# Refining a nanobody against a clostridial DUF4829 protein

The target was a DUF4829 domain-containing protein from an unclassified Clostridium, possibly just one domain of it. The site centred on β-strands bearing aromatic and charged side chains, bordered by loops and helices.

Target sequence: MKKLISILISIFLLGNVIYYKHNINMCKDMNYAVNRFFTEGIFNKYKLYKIDSKNVYFSNGEISFLKISGISYNSPYREVTYRVLVKKDSKGIWKIERVYEDNAFEK

Starting nanobody: QVQLVESGGGLVQPGGSLRLSCAASGFTGRADLWGWYRQAPGKQRELVARFFSGFVAEYADSVKGRFTISGDNAKNTVYLQMNSLKPEDTAVYYCNAIFYRGGVYDDPYDYWGQGTQVTVSS

In silico complex, binder last:
């Protein structure tokens, strides 16, 4: 009984580790990392149904500054535009560093 | 704690130049986002220039090519170089600084200066 439960727990933990590492490796692609950030997560206040537009203002291969638009998944469920700073870490993984919500020029 | 003080305003003839400064004090980090806003009498405050520190500057269409925003991290100061000034640029100019906290989901702190008057006489 205890051996079988321990084996099942270990398989579950290993499966979760493998799944997690696969998703992190996919973030070596900046587009994947940005798309994942804006379309996934249960506590994601920036979540979009989909990305309607993506404009790169600046990129040097280590840092990118983008403008992202889409319909918000959260109330009031309307088109929003974010300016986004993304950085690549020492392992080549792109991560969202800042999301700027100020749309003064778009209003 | 954080205070922004604008300076460099004044009276200038059309075609002239001014350089506005905004110095931040009382903070322990660096502002991620600086802005210059202006408000003419009877009008709403409008964004003039925005500086995403170290990366990108954005400008209102009415000032593109004439105004340049820049920063000096060592002095915690942002500047607005205003060239080819027009009477339409007459307004009170306000500095804005936004300080982002550690997490991407954390709300930022938003600070404003008291303003500096710019008058372009016809």
């Amino acid at each position: 009984m205890k051996k079988l439960i321990s084996i099942l727990i270990s398989i579950f933990l290993l499966g979760n580790v493998i799944y997690y590492k696969h998703n992190i490796n996919m973030c070596k692609d900046m587009n994947y990392a940005v798309n994942r950030f804006f379309t996934e997560g249960i506590f994601n206040k920036y979540k979009l149904y989909k990305i309607d537009s993506k404009n790169v203002y600046f990129s040097n291969g280590e840092i990118s500054f983008l403008k992202i638009s889409g319909i918000s998944y959260n109330s009031p469920y309307r088109e929003v535009t974010y300016r986004v700073l993304v950085k690549k870490d020492s392992k080549g993984i792109w991560k969202i560093e800042r999301v700027y919500e100020d749309n003064a020029f778009e209003k | 704690q954080v205070q922004l003080v604008e300076s460099g305003g004044g009276l200038v003839q059309p075609g002239g130049s001014l350089r506005l400064s905004c110095a931040a004090s009382g903070f322990t980090g660096r502002a991620d986002l600086w802005g210059w806003y202006r408000q003419a009498p009877g009008k709403q405050r409008e964004l003039v220039a925005r500086f995403f520190s170290g990366f990108v500057a954005e400008y209102a269409d009415s000032v593109k090519g004439r105004f340049t925003i820049s920063g000096d991290n060592a002095k915690n100061t942002v500047y607005l170089q205003m060239n080819s000034l027009k009477p339409e640029d007459t307004a009170v100019y306000y500095c804005n600084a936004i300080f982002y906290r550690g997490g991407v989901y954390d709300d930022p702190y938003d600070y404003w200066g008291q303003g500096t008057q710019v008058t372009v006489s016809s």

Residues are numbered sequentially along each chain, not by an antibody scheme. All structures and outcomes here came from prediction rather than experiment.

## The strand face and neighbouring loop

Trial 1 combined D32S, E58S and Y100N, and their predicted effect was to weaken binding greatly. The binder's Asp32 (CDR1) and Glu58 (CDR2) had formed salt bridges with target Arg98 and Arg83, respectively, while its Tyr100 (CDR3) lay against the target's Arg98 and Tyr100. Short, neutral replacements plausibly sacrificed both charge pairing and packing. No reliable pose emerged.

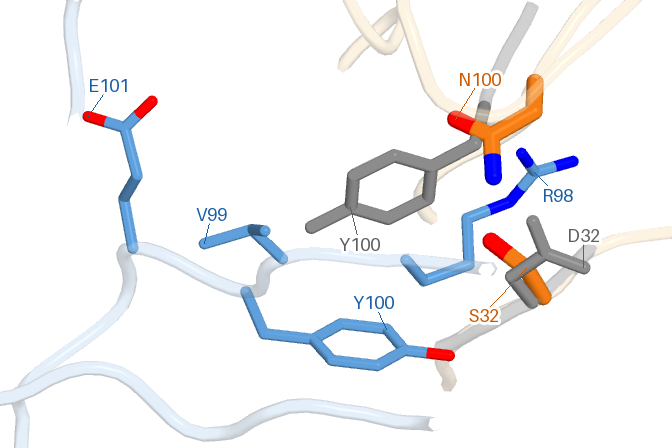
Y100N and D32S overlaid on the earlier pose near target Arg98 and Tyr100, with old side chains gray, new ones orange and target residues blue. In every panel, a dashed line is a polar contact in that particular model; only those that persist from model to model count as bonds in the text.

Trial 2, S53G with F55I in CDR2, gave a probably better binder in the model and became the running best. Ser53 had made no steady contact, whereas Gly53 hydrogen-bonded through its backbone to target Tyr100, perhaps helped by glycine's flexibility. Position 55 traded target Ile63 and Leu85 for Phe58, keeping a hydrophobic partner. Either swap could have been responsible.

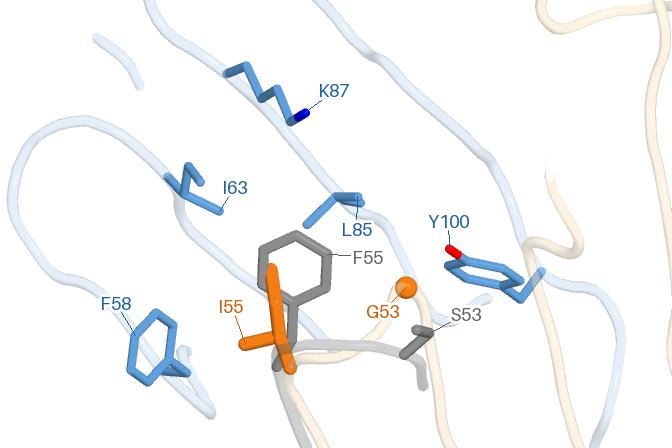
F55I and S53G with target Phe58, Ile63, Leu85 and Tyr100.

In trial 3, the predicted affinity conferred by F52L and A57S fell far below the running best. In CDR2, Ala57 had no steady partner, but Phe52 nestled against target Phe65, Arg83 and Tyr100. Leucine may have lacked the flat surface those neighbours suit, though the variant's placement was too uncertain to tell.

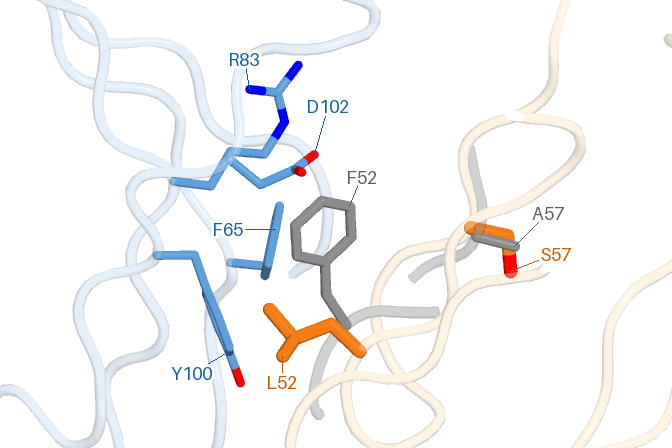
F52L and A57S overlaid on the earlier pose near target Phe65, Arg83 and Tyr100.

Trial 4 paired L33W with Y105H, which were predicted to weaken binding sharply. Leu33 (CDR1) had touched target Tyr100. Tyr105 (CDR3) had rested against target Phe37 and the Asn44–Tyr46 loop, hydrogen-bonding to Asn44 and, through a backbone contact, Lys45. With no dependable pose, crowding by tryptophan and histidine's shorter reach remained guesses.

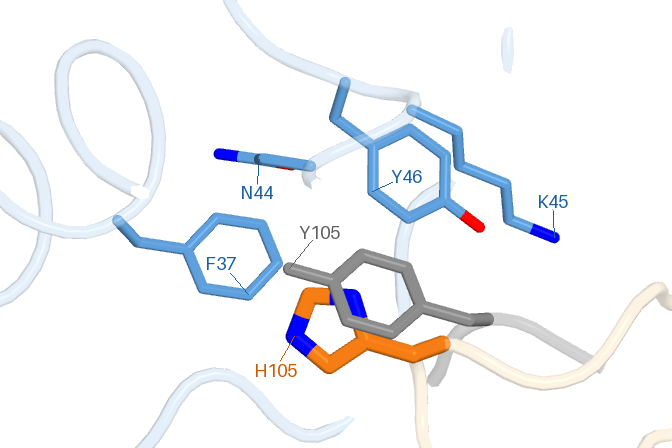
Y105H with target Phe37, Asn44, Lys45 and Tyr46.

Trial 5, with D32H, F52V and Y100S, was modelled as a much worse binder and could not be placed reliably. Asp32 had by then engaged target Tyr100 as well as Arg98. Histidine removed its negative charge, while valine and serine removed rings that had met the target's Phe65 patch and Arg98.

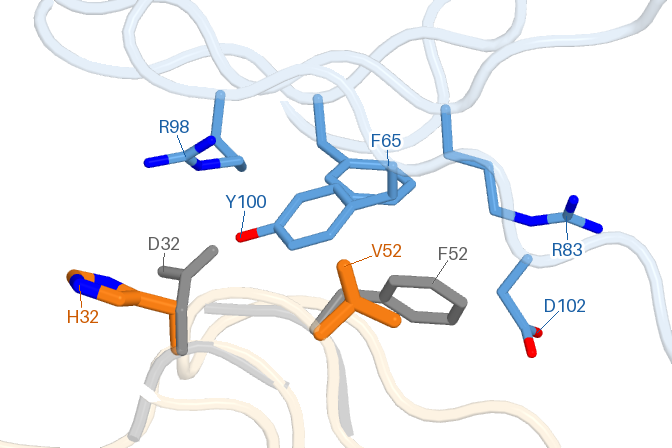
F52V and D32H overlaid on the earlier pose near target Phe65, Arg83, Arg98 and Tyr100.

For trial 6, V56L, Y59L and Y105M gave a computed affinity far behind the running best, with no settled pose. In CDR2, Val56 had contacted target Phe65, and Tyr59 only grazed Phe105. Methionine lacked the ring and hydroxyl that Tyr105 offered the target loop, one possible explanation.

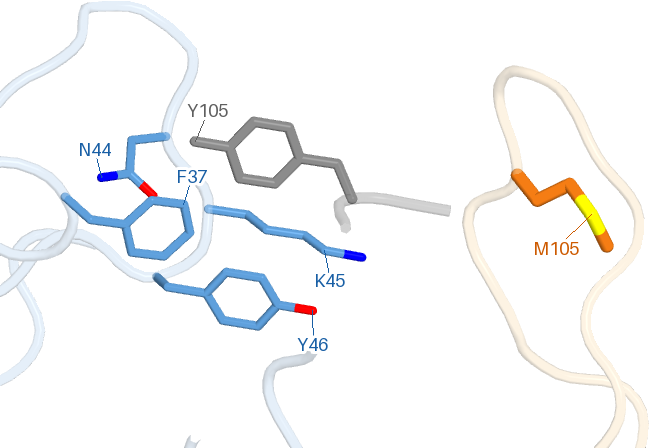
Y105M overlaid on the earlier pose near target Phe37 and Asn44–Tyr46.

## Around target Arg98, Tyr100 and Arg83

Trial 7 introduced D32I and G102L, predicted to weaken binding severely. Isoleucine could not reproduce Asp32's salt bridge to target Arg98, and leucine added bulk where CDR3's Gly102 had skimmed that same arginine. The resulting arrangement was uncertain.

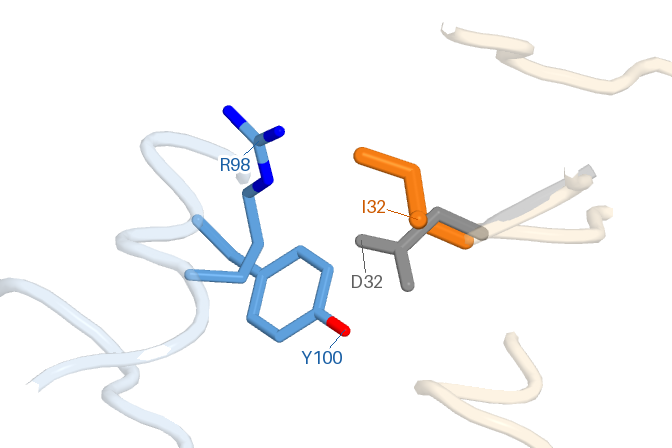
D32I overlaid on the earlier pose near target Arg98 and Tyr100.

Trial 8, F52L with G103I, was probably a far worse binder according to the model, again without a trustworthy pose. Leucine's second poor showing suggested that Phe52's ring mattered, although enlarging Gly103, which brushed target Arg98, might also have strained CDR3.

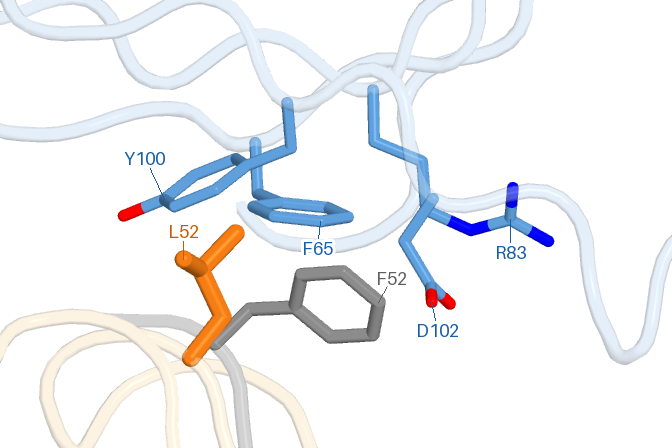
F52L overlaid on the earlier pose near target Phe65, Arg83 and Tyr100.

In trial 9, the affinity predicted for L33Y, R50K and I55V trailed the running best by far. Arg50 (CDR2) had paired with target Asp102 and leaned on Phe105; lysine kept the charge but lost the flat guanidinium group. Tyrosine added bulk beside target Tyr100, and valine shortened the reach toward Phe58. No convincing pose distinguished these possibilities.

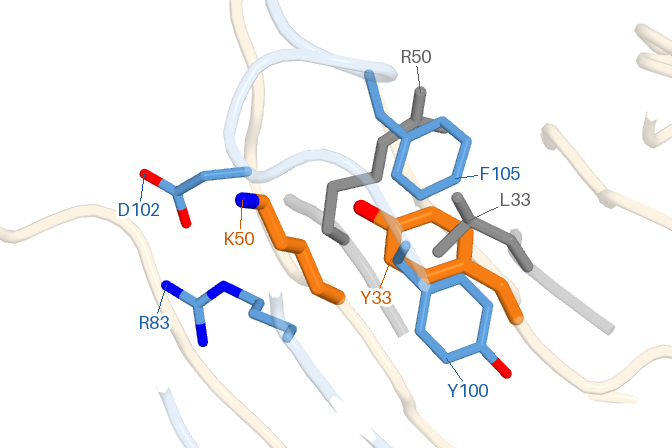
R50K and L33Y with target Arg83, Tyr100, Asp102 and Phe105.

Trial 10 brought D32A, G53Y and G102W, expected to reduce binding drastically. Alanine removed the acid facing target Arg98, and large rings replaced glycines beside target Tyr100 and Arg98. The model found no clear placement, possibly because those loops had little room.

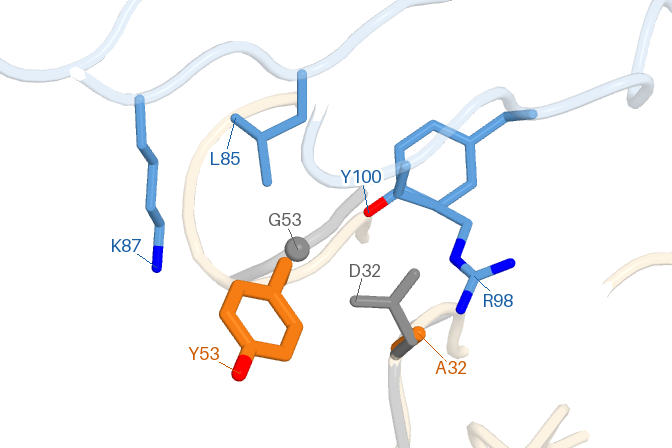
D32A and G53Y overlaid on the earlier pose near target Leu85, Arg98 and Tyr100.

Trial 11, comprising F52R, Y59F and D106N, came out as a much poorer predicted binder with an unresolved pose. Tyr59 and CDR3's Asp106 had only fleeting contact with target Phe105 and Lys45. Losing Phe52's ring seemed the likelier problem, especially with a positive charge introduced near target Arg83.

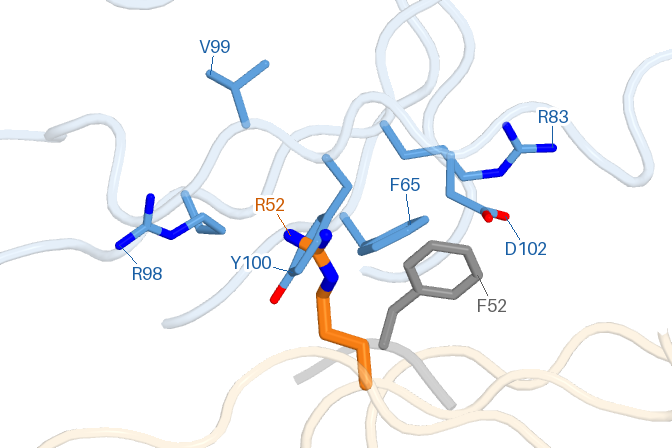
F52R overlaid on the earlier pose near target Phe65, Arg83 and Tyr100.

In trial 12, I55Q, E58F and G103Y left the computed affinity far below the running best. Glutamine made the contact with target Phe58 polar, phenylalanine could not keep Glu58's salt bridge to target Arg83, and tyrosine enlarged a CDR3 glycine. Any might have contributed to the unreliable pose.

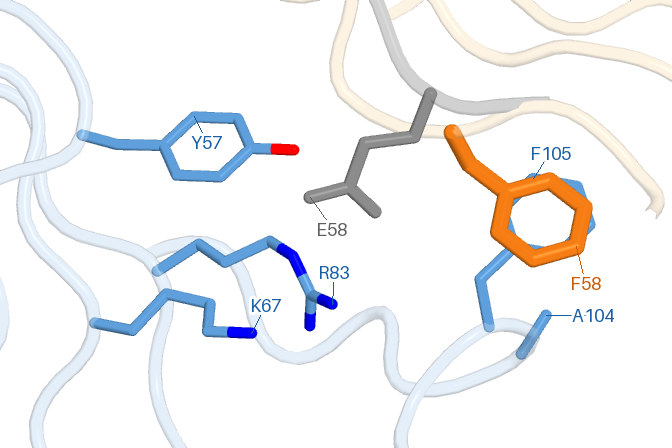
E58F overlaid on the earlier pose near target Lys67, Arg83 and Phe105.

Trial 13 made L33F and D107E, predicted to weaken binding greatly and leaving the pose in doubt. Glutamate preserved the charge with which CDR3's Asp107 had met target Lys45. A third aromatic at position 33 hinted at limited space beside target Tyr100, but the contacts did not settle the cause.

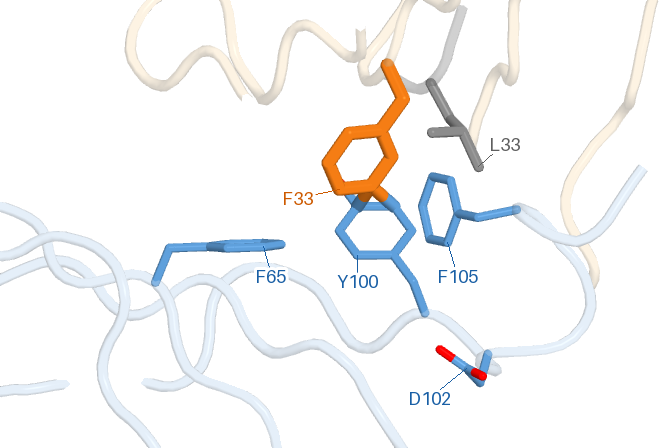
L33F with target Phe65, Tyr100, Asp102 and Phe105.

## Target Phe65 and the charges facing CDR3

Trial 14, V56F with I98E, was modelled as a better binder and became the running best. Val56 had touched target Phe65; Phe56 reached Tyr57 too. In CDR3, Ile98 had no steady partner, whereas Glu98 formed salt bridges with target Arg98 and Lys107. Broader aromatic packing and complementary charge plausibly both helped. Framework Tyr37 also met target Lys107, although Arg50 now sat near the like-charged target Arg83.

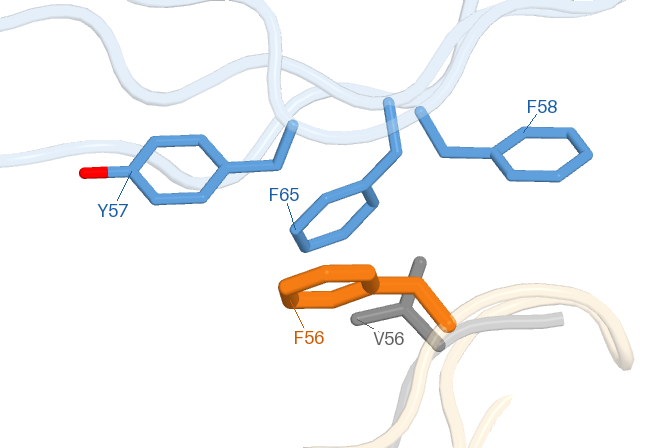
V56F with target Tyr57, Phe58 and Phe65.

In trial 15, the predicted affinity conferred by R30N, Y100K and P108I exceeded that of the running best, and all were kept. The binder's Tyr100 had been only skimming target Glu97 and Arg98. Lys100 formed a salt bridge with Glu97, hydrogen-bonded to its backbone and lay along Arg98, making it the likeliest contributor. Position 30 (CDR1) still lacked steady contacts, and position 108 (CDR3) still touched target Arg98. The gain came despite losing Asp107's salt bridge and Tyr105's backbone hydrogen bond to target Lys45.

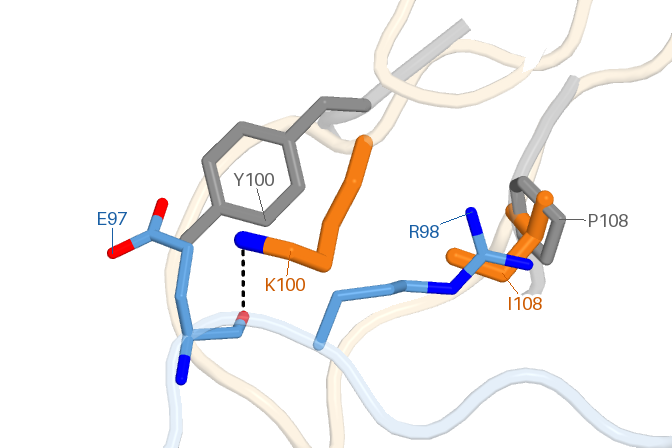
Y100K and P108I with target Glu97 and Arg98.

Trial 16 applied E98Q and K100Y, predicted to weaken binding markedly. Gln98 lost the salt bridges to target Arg98 and Lys107. The restored tyrosine touched the target's Arg98 and Tyr100 but gave up Glu97, and framework contacts with target Lys107 disappeared. Together these suggested that matching charges mattered more here than ring packing.

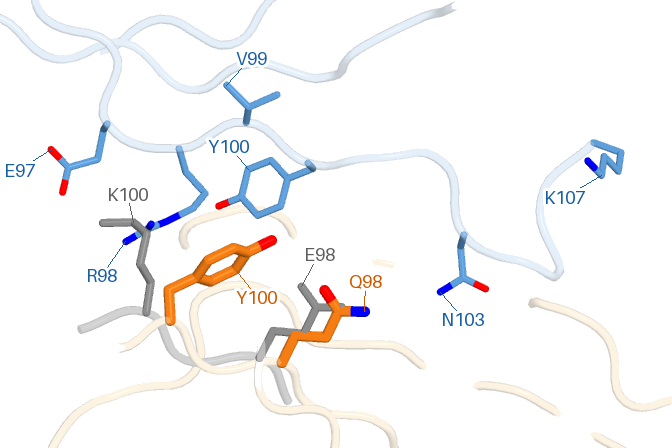
K100Y and E98Q with target Glu97, Arg98, Tyr100 and Lys107.

## The whole interface

The overall best came from trial 15, carrying R30N, S53G, F55I, V56F, I98E, Y100K and P108I. It was predicted to bind far better than the start, with a confidently modelled interface.

Final nanobody: QVQLVESGGGLVQPGGSLRLSCAASGFTGNADLWGWYRQAPGKQRELVARFFGGIFAEYADSVKGRFTISGDNAKNTVYLQMNSLKPEDTAVYYCNAEFKRGGVYDDIYDYWGQGTQVTVSS

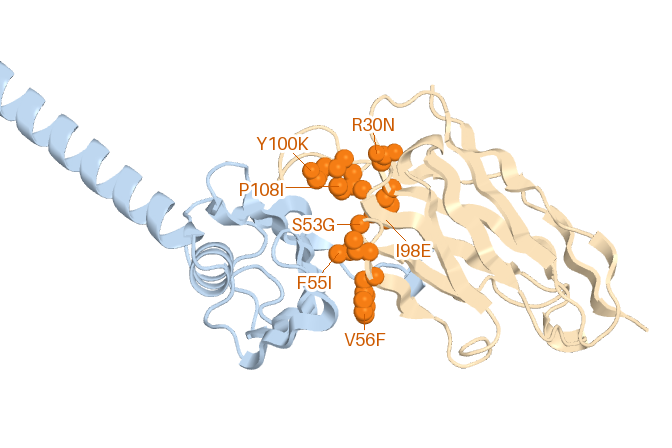
The final complex, target pale blue and binder pale orange, with side chains changed from the start as orange spheres.

No swap was tested alone, so the lessons remained inferences. The predictions favored complementary charges: binder Asp32 and Glu98 for target Arg98, Glu98 and Asp110 for Lys107, Glu58 for Lys67 and Arg83, Arg50 for Asp102, and Lys100 for Glu97.

They also favored aromatic rings at binder positions 52 and 56 around target Phe65, hydrophobic Ile55 near Phe58, and Tyr105 against Phe37 and the Asn44–Tyr46 loop. Poorly rated designs suggested what to avoid: neutralizing those paired charges, removing the Phe52 or Tyr105 rings, putting an aromatic at position 33, or adding bulk at glycines 53, 102 and 103.